# Reading a nanobody interface, swap by swap

The target is a cytoplasmic protein from Actinomycetota.

Target sequence: MGRNDASSMGCTPNGSESTMTADDPLVTDPGHYRLLWENEHVRVLDYSDEPGDQTHPHHHPDSVMVTLTSFERQLTAGDRTAQVALDAGTAVWLAAQEHSGRNTGTTPTHTILIELKEATDTGVPTSVLGPSH

The site lies mostly on beta strands that mix hydrophobic and polar side chains. The binder, a nanobody, meets it with CDR2, CDR3 and nearby framework residues.

Starting nanobody: ELQLVESGGGLVQAGGSLTVSCAASGRTISTYPMAWSRQAPGKERELVAGILRNGSTINADTVKGRFTISRDNAKNTLYLQMNSLKPEDTAMYYCAATKPAIMIFSWDFDYWGQGTQVTVSG

Structure prediction before any mutation:
């Protein structure tokens, strides 16, 4: 009935962490993505596959990907498709996106994905002027 | 300031080959991620191929196996070797570079050339 005005503040509704949606890589491709660790700022995933392996479409937030092997992959995002050949030791920015991928090379894929989280209560004024890039 | 000038475009028959070049001046290109994009009449500009600082490459699936991006840092020049050309490859081809930040599918280029026309007939 009437709106319960919770004077108690704080994190009532959706402040809970560890929310996985149906398009989360740990849900769509648990044979390829493994959780390494997670805190309030980042979630760090290990990704691995073998030649010929393919993922379902899945969503990443803004992330940094670091390659641990050299590999070739076909990546698909929406109606765009690209072939990438990345050397080990490459760090790449991935803007938030939904994509899928297939290992089209002769070597395994192995990457570390560092997903960035929005801070809860980002009331922090963000007087920080972050450089893009 | 980095400046980019493309050359080498022209008319070529379907099935033929062509190399386009992008001469850079003002700065060395060795630290810039670089790319070739193209725009056909009435269509949006699309990424064709990219090359990262360490030599890693990204290619549009539509040109996979036919086009090769390469860079000669000593000549400060970016190349696109185009083989097995098709009429749908007809477009203005642009050389581009960005500050040293690398983004898959999120190519924000800071520097662009004026383009060179490639026309594939037949």
């Amino acid at each position: 009935m009437g709106r319960n005005d919770a004077s108690s503040m704080g994190c009532t509704p959706n402040g809970s962490e560890s929310t996985m949606t149906a398009d989360d890589p740990l849900v769509t491709d648990p044979g390829h993505y493994r959780l390494l660790w997670e805190n309030e700022h980042v979630r760090v995933l290990d990704y691995s596959d073998e030649p010929g392996d393919q993922t379902h479409p899945h969503h990443h937030p803004d992330s940094v990907m670091v390659t641990l092997t050299s590999f070739e992959r076909q990546l698909t995002a929406g109606d765009r498709t690209a072939q990438v050949a990345l050397d080990a030791g490459t760090a790449v920015w991935l803007a938030a996106q939904e994509h899928s991928g297939r290992n089209t090379g002769t070597t395994p894929t192995h990457t570390i994905l560092i997903e960035l989280k929005e801070a809860t209560d980002t009331g922090v004024p963000t007087s920080v002027l972050g450089p893009s890039h | 300031e980095l400046q980019l000038v493309e050359s080498g475009g022209g008319l070529v028959q379907a099935g033929g080959s062509l190399t386009v070049s992008c001469a850079a001046s003002g700065r060395t290109i060795s630290t810039y991620p670089m790319a070739w994009s193209r725009q056909a009449p009435g269509k949006e500009r699309e990424l064709v191929a990219g090359i990262l600082r360490n030599g890693s490459t990204i290619n549009a699936d539509t040109v996979k196996g036919r086009f090769t991006i390469s860079r000669d840092n000593a000549k400060n020049t970016l190349y696109l070797q185009m083989n097995s050309l098709k009429p749908e490859d007809t477009a203005m081809y642009y050389c581009a570079a960005t500050k040293p930040a690398i983004m898959i599918f999120s190519w924000d280029f800071d520097y662009w050339g004026q383009g060179t026309q490639v026309t594939v007939s037949g």

Numbering is sequential along each chain and follows no antibody scheme. Every structure here is predicted, and every binding outcome is inferred from those predictions rather than measured.

## 1. T57W

Q: What does T57W, in CDR2, do to the starting design?

A: The mutant is a better predicted binder and becomes the working design. Tryptophan keeps threonine's backbone hydrogen bond with target A85 and adds packing against Q83 and A85. That extra coverage probably outweighs the loss of binder K64's hydrogen bond to target Q83.

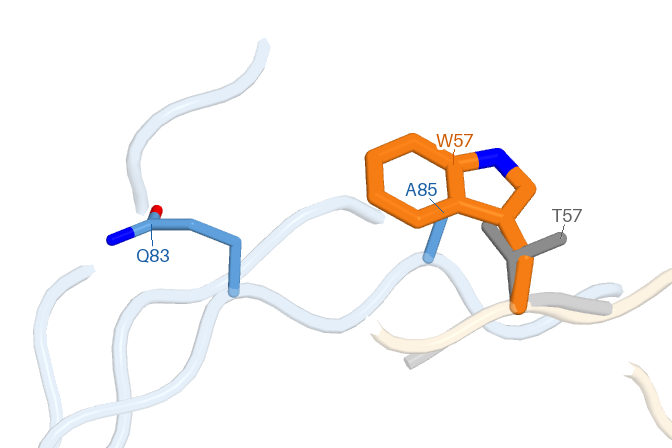
T57W beside target Q83 and A85, with the old side chain gray, the new one orange and target residues blue. Each close-up shows one of several predicted models, with close polar atoms joined by dashes; the discussion ignores those that don't recur across predictions.

## 2. I102E

Q: How does I102E, which puts an acid in CDR3, fare?

A: It gives a far better predicted binder and is carried forward. Both side chains rest against target V92, and both residues form a backbone hydrogen bond with target W93, so the contacts do not explain the gain.

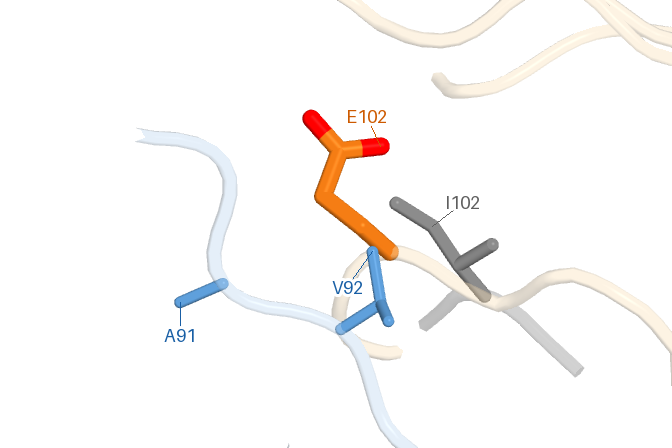
I102E beside target A91 and V92.

## 3. E102M

Q: What happens when E102M replaces that acid with methionine?

A: The result is a poorer predicted binder, so E102 stays. Methionine only grazes target V92 and W93, giving up the packing and the backbone hydrogen bond. New contact between binder I58 and target A82 apparently cannot compensate.

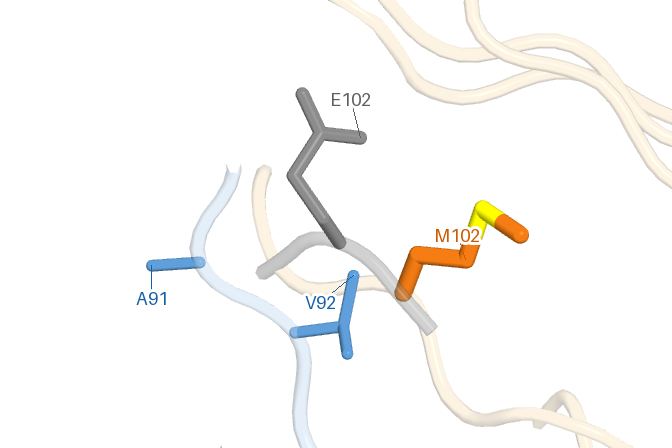
E102M beside target A91 and V92.

## 4. S106F

Q: What is the effect of S106F, farther along CDR3?

A: The mutant is a comparable predicted binder and is not kept. Serine just brushes target A95, whereas phenylalanine lies against target Q97. Meanwhile, binder I104 loses its packing with target L94.

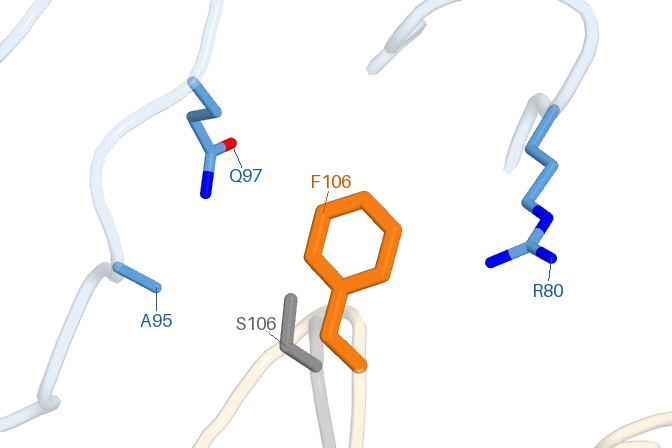
S106F with target R80, A95 and Q97.

## 5. S106Y

Q: How does S106Y compare with the working design?

A: As a predicted binder it is about equal, and S106 remains. Tyrosine reaches target Q97, P125 and V128, and binder F105 picks up target T76. With both aromatic swaps neutral, extra contact here seems to add little.

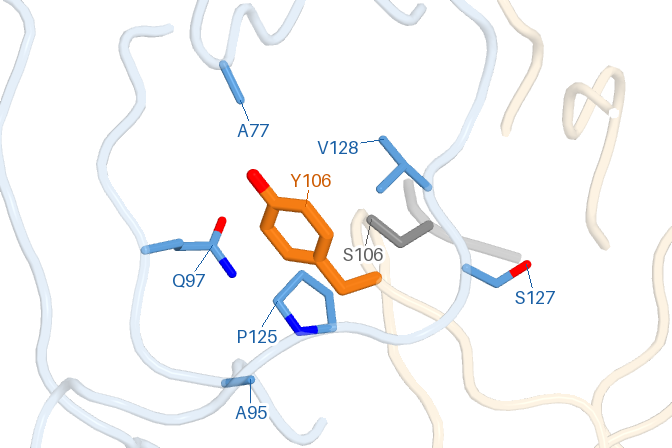
S106Y with target A77, A95, Q97, P125, S127 and V128.

## 6. E102L

Q: What follows from E102L, which puts leucine in CDR3?

A: Leucine makes a poorer predicted binder and is set aside. Like methionine, it merely skims target V92 and W93 and lacks glutamate's backbone hydrogen bond. A hydrophobic neighbor such as target V92 does not appear to call for a hydrophobic side chain here.

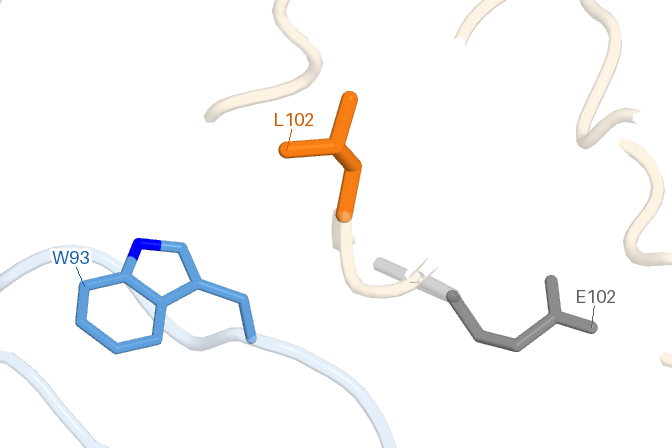
E102L near target W93, with the old binder laid onto the new pose.

## 7. W57L

Q: Where does W57L, an aromatic-to-aliphatic swap in CDR2, leave the design?

A: It is a far poorer predicted binder, and W57 is retained. The backbone hydrogen bond with target A85 survives, but the packing on Q83 and A85 disappears. Although binder D61 gains a hydrogen bond to target Q74, the broad ring seems to matter more.

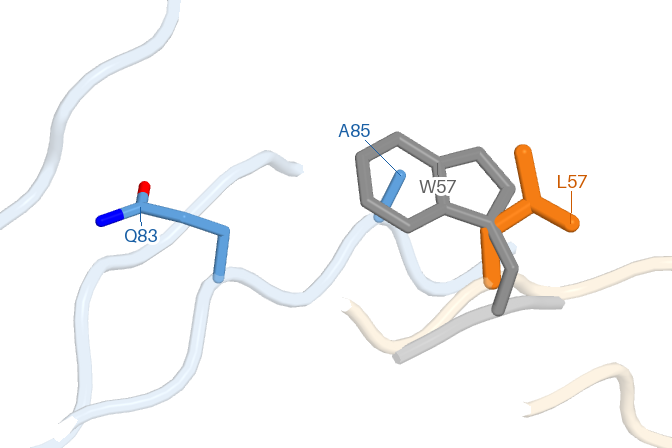
W57L beside target Q83 and A85.

## 8. N54R

Q: What comes of N54R, also in CDR2?

A: A far poorer predicted binder results, so N54 stays. Asparagine's hydrogen bond to target T90 gives way to one from arginine to the backbone of target G89. Binder I58 gains target A82, while binder I104 loses target L94. The short, neutral amide probably fits this spot better than a long, charged chain.

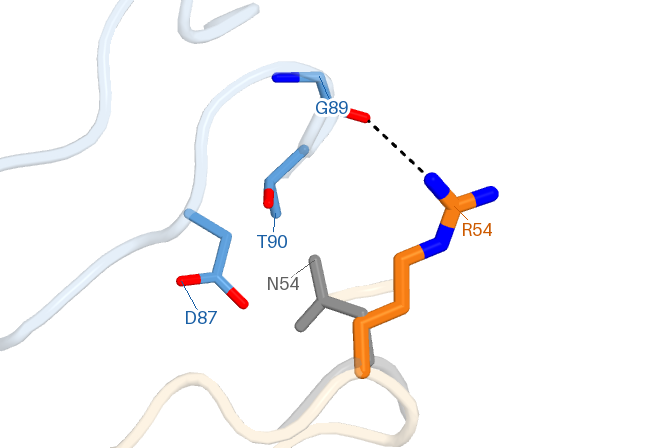
N54R with target D87, G89 and T90.

## 9. I58F

Q: How does the design respond to I58F in CDR2?

A: The mutant is a poorer predicted binder and is dropped. Phenylalanine still touches target V84, but binder W57, E102 and I104 lose their packing with target Q83, V92 and L94, respectively. The bulkier ring may shift how both loops sit.

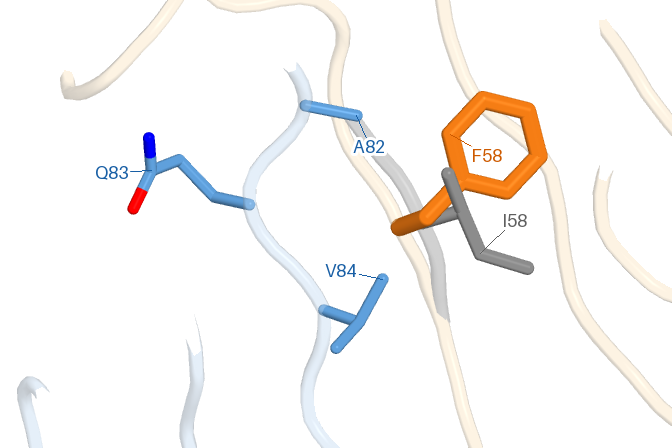
I58F beside target A82, Q83 and V84.

## 10. E102K

Q: What does the charge reversal E102K do?

A: It yields a poorer predicted binder, leaving E102 in place. Lysine holds no lasting contact with the target, so the V92 packing and W93 backbone bond are gone. Since neutral methionine and leucine also trail glutamate, positive charge is unlikely to be the whole explanation.

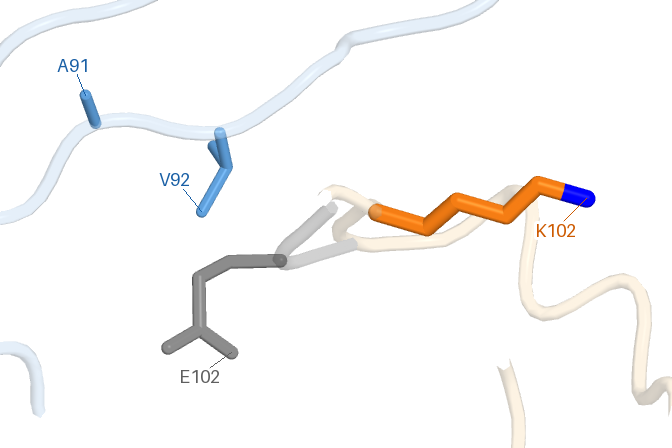
E102K beside target A91 and V92.

## 11. S56D

Q: How does S56D, which adds an acid to CDR2, turn out?

A: This is a far poorer predicted binder, and S56 is kept. Serine nestles against target L86 and hydrogen-bonds to the backbone of D87. The mutant cannot be placed reliably on the target, so its contacts are unknown, though repulsion from target D87 is one possible cause.

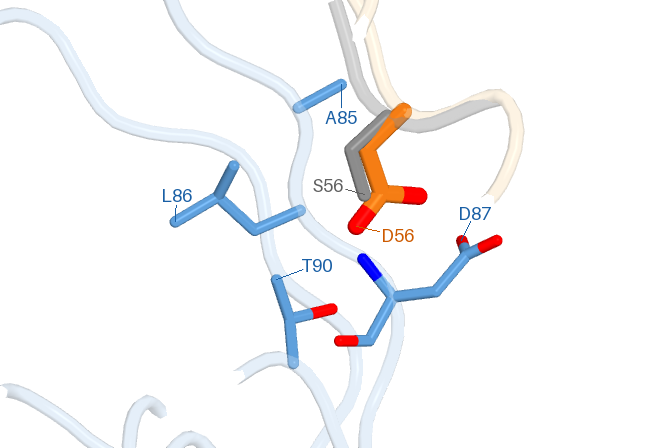
S56D laid onto the earlier design's pose, with target A85, L86, D87 and T90.

## 12. W57Y

Q: What happens when W57Y trades one aromatic side chain for another?

A: Tyrosine gives a poorer predicted binder, so tryptophan stays. It preserves the backbone bond and packing with target A85 but no longer covers Q83. Leucine covers neither and falls further, which suggests that this position rewards a surface spanning both.

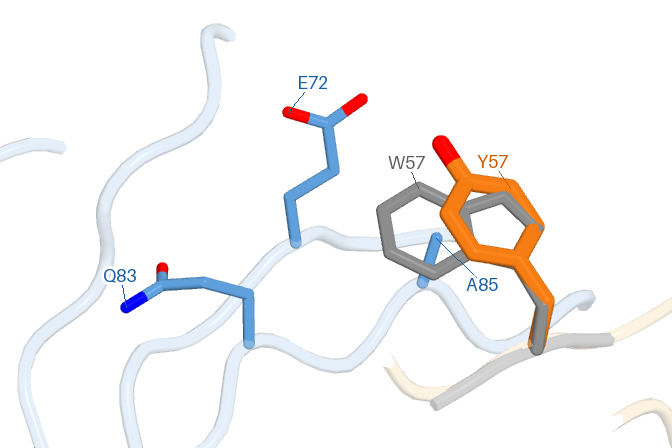
W57Y with target E72, Q83 and A85.

## 13. I58T

Q: What is the outcome of I58T in CDR2?

A: The mutant is a far poorer predicted binder and is discarded. Isoleucine sits against target V84, whereas the smaller, more polar threonine leaves the model without a trustworthy binding arrangement. Together with I58F, this suggests that both size and hydrophobicity matter here.

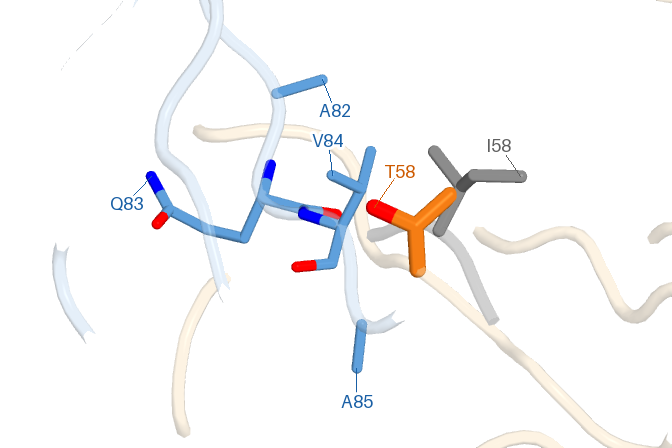
I58T laid onto the earlier design's pose, with target A82, Q83, V84 and A85.

## 14. P100G

Q: How does P100G, in CDR3, affect the design?

A: It makes a better predicted binder, which becomes the working design. Neither proline nor glycine consistently touches the target. Elsewhere, binder S106 gains a hydrogen bond to target R80, while binder I104 loses contact with target L94. Glycine's flexible backbone may let the loop settle more favorably.

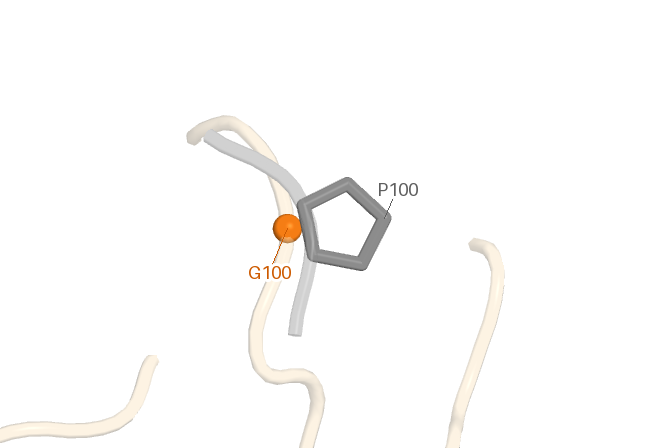
P100G, with no target residue close enough to be drawn.

## 15. S56R

Q: What does S56R, which brings a positive charge to CDR2, produce?

A: It produces a far poorer predicted binder, so S56 remains. Serine's fit against target L86 and D87 gives way to a complex too uncertain to interpret. Because both charges fare badly, limited room or the cost of burying a charge is a likelier reason than repulsion alone.

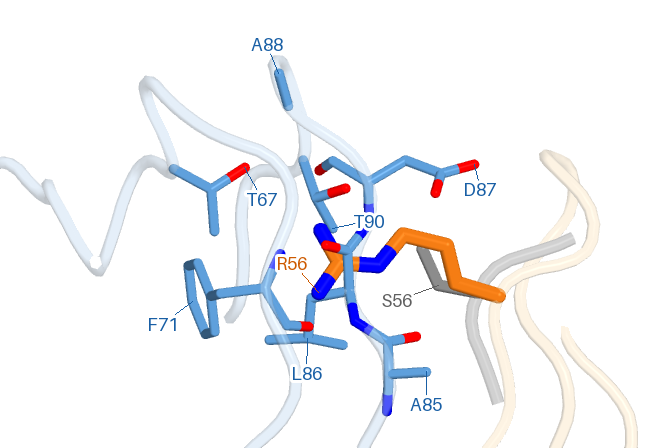
S56R laid onto the earlier design's pose, with target T67, F71, A85, L86, D87, A88 and T90.

## 16. N59Y

Q: Where does N59Y, in CDR2, stand against the working design?

A: It is a similar predicted binder and is not adopted. Both residues pair with target Q83 through a backbone hydrogen bond, which may be why the side chain makes little difference.

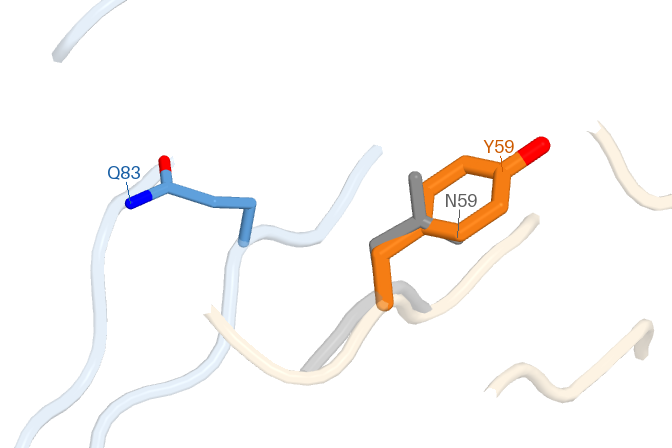
N59Y beside target Q83.

## What this target wants

The best design overall carries T57W/P100G/I102E and is a far better predicted binder than the start, with a confidently modelled interface.

Final nanobody: ELQLVESGGGLVQAGGSLTVSCAASGRTISTYPMAWSRQAPGKERELVAGILRNGSWINADTVKGRFTISRDNAKNTLYLQMNSLKPEDTAMYYCAATKGAEMIFSWDFDYWGQGTQVTVSG

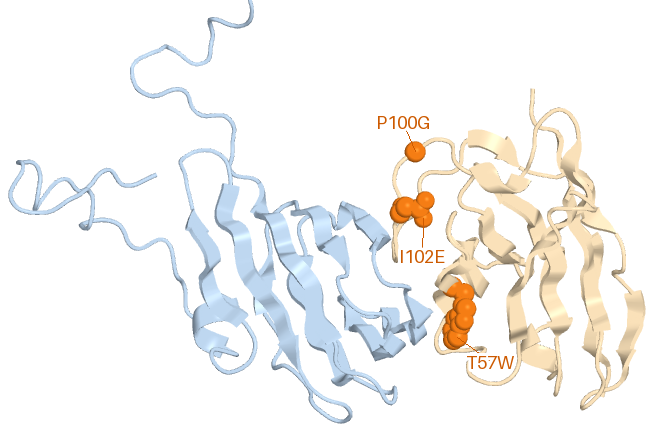
The whole final complex, with the target pale blue, the binder pale orange and side chains that differ from the start as orange spheres.

The predictions favor a binder that pairs its backbone with the target's strands: binder positions 57, 59, 61 and 102 bond with target A85, Q83, T81 and W93, respectively.

In CDR2, they favor a short amide at 54 for target T90, a small neutral serine at 56 beside target L86 and D87, a broad tryptophan at 57 across target Q83 to A85, and a medium-sized hydrophobic isoleucine at 58 against target V84.

In CDR3, they favor glycine at 100 and glutamate at 102, although contacts only partly explain the latter. Binder M103, I104 and F105 supply hydrophobic packing on target L75, A77, R80, A82, V92 and W93, but no mutant tests them.

The swaps to avoid, by these predictions, are arginine at 54, either charge at 56, smaller side chains at 57, phenylalanine or threonine at 58, and hydrophobic or basic replacements at 102. Aromatic rings at 59 or 106 are tolerated but bring no predicted gain.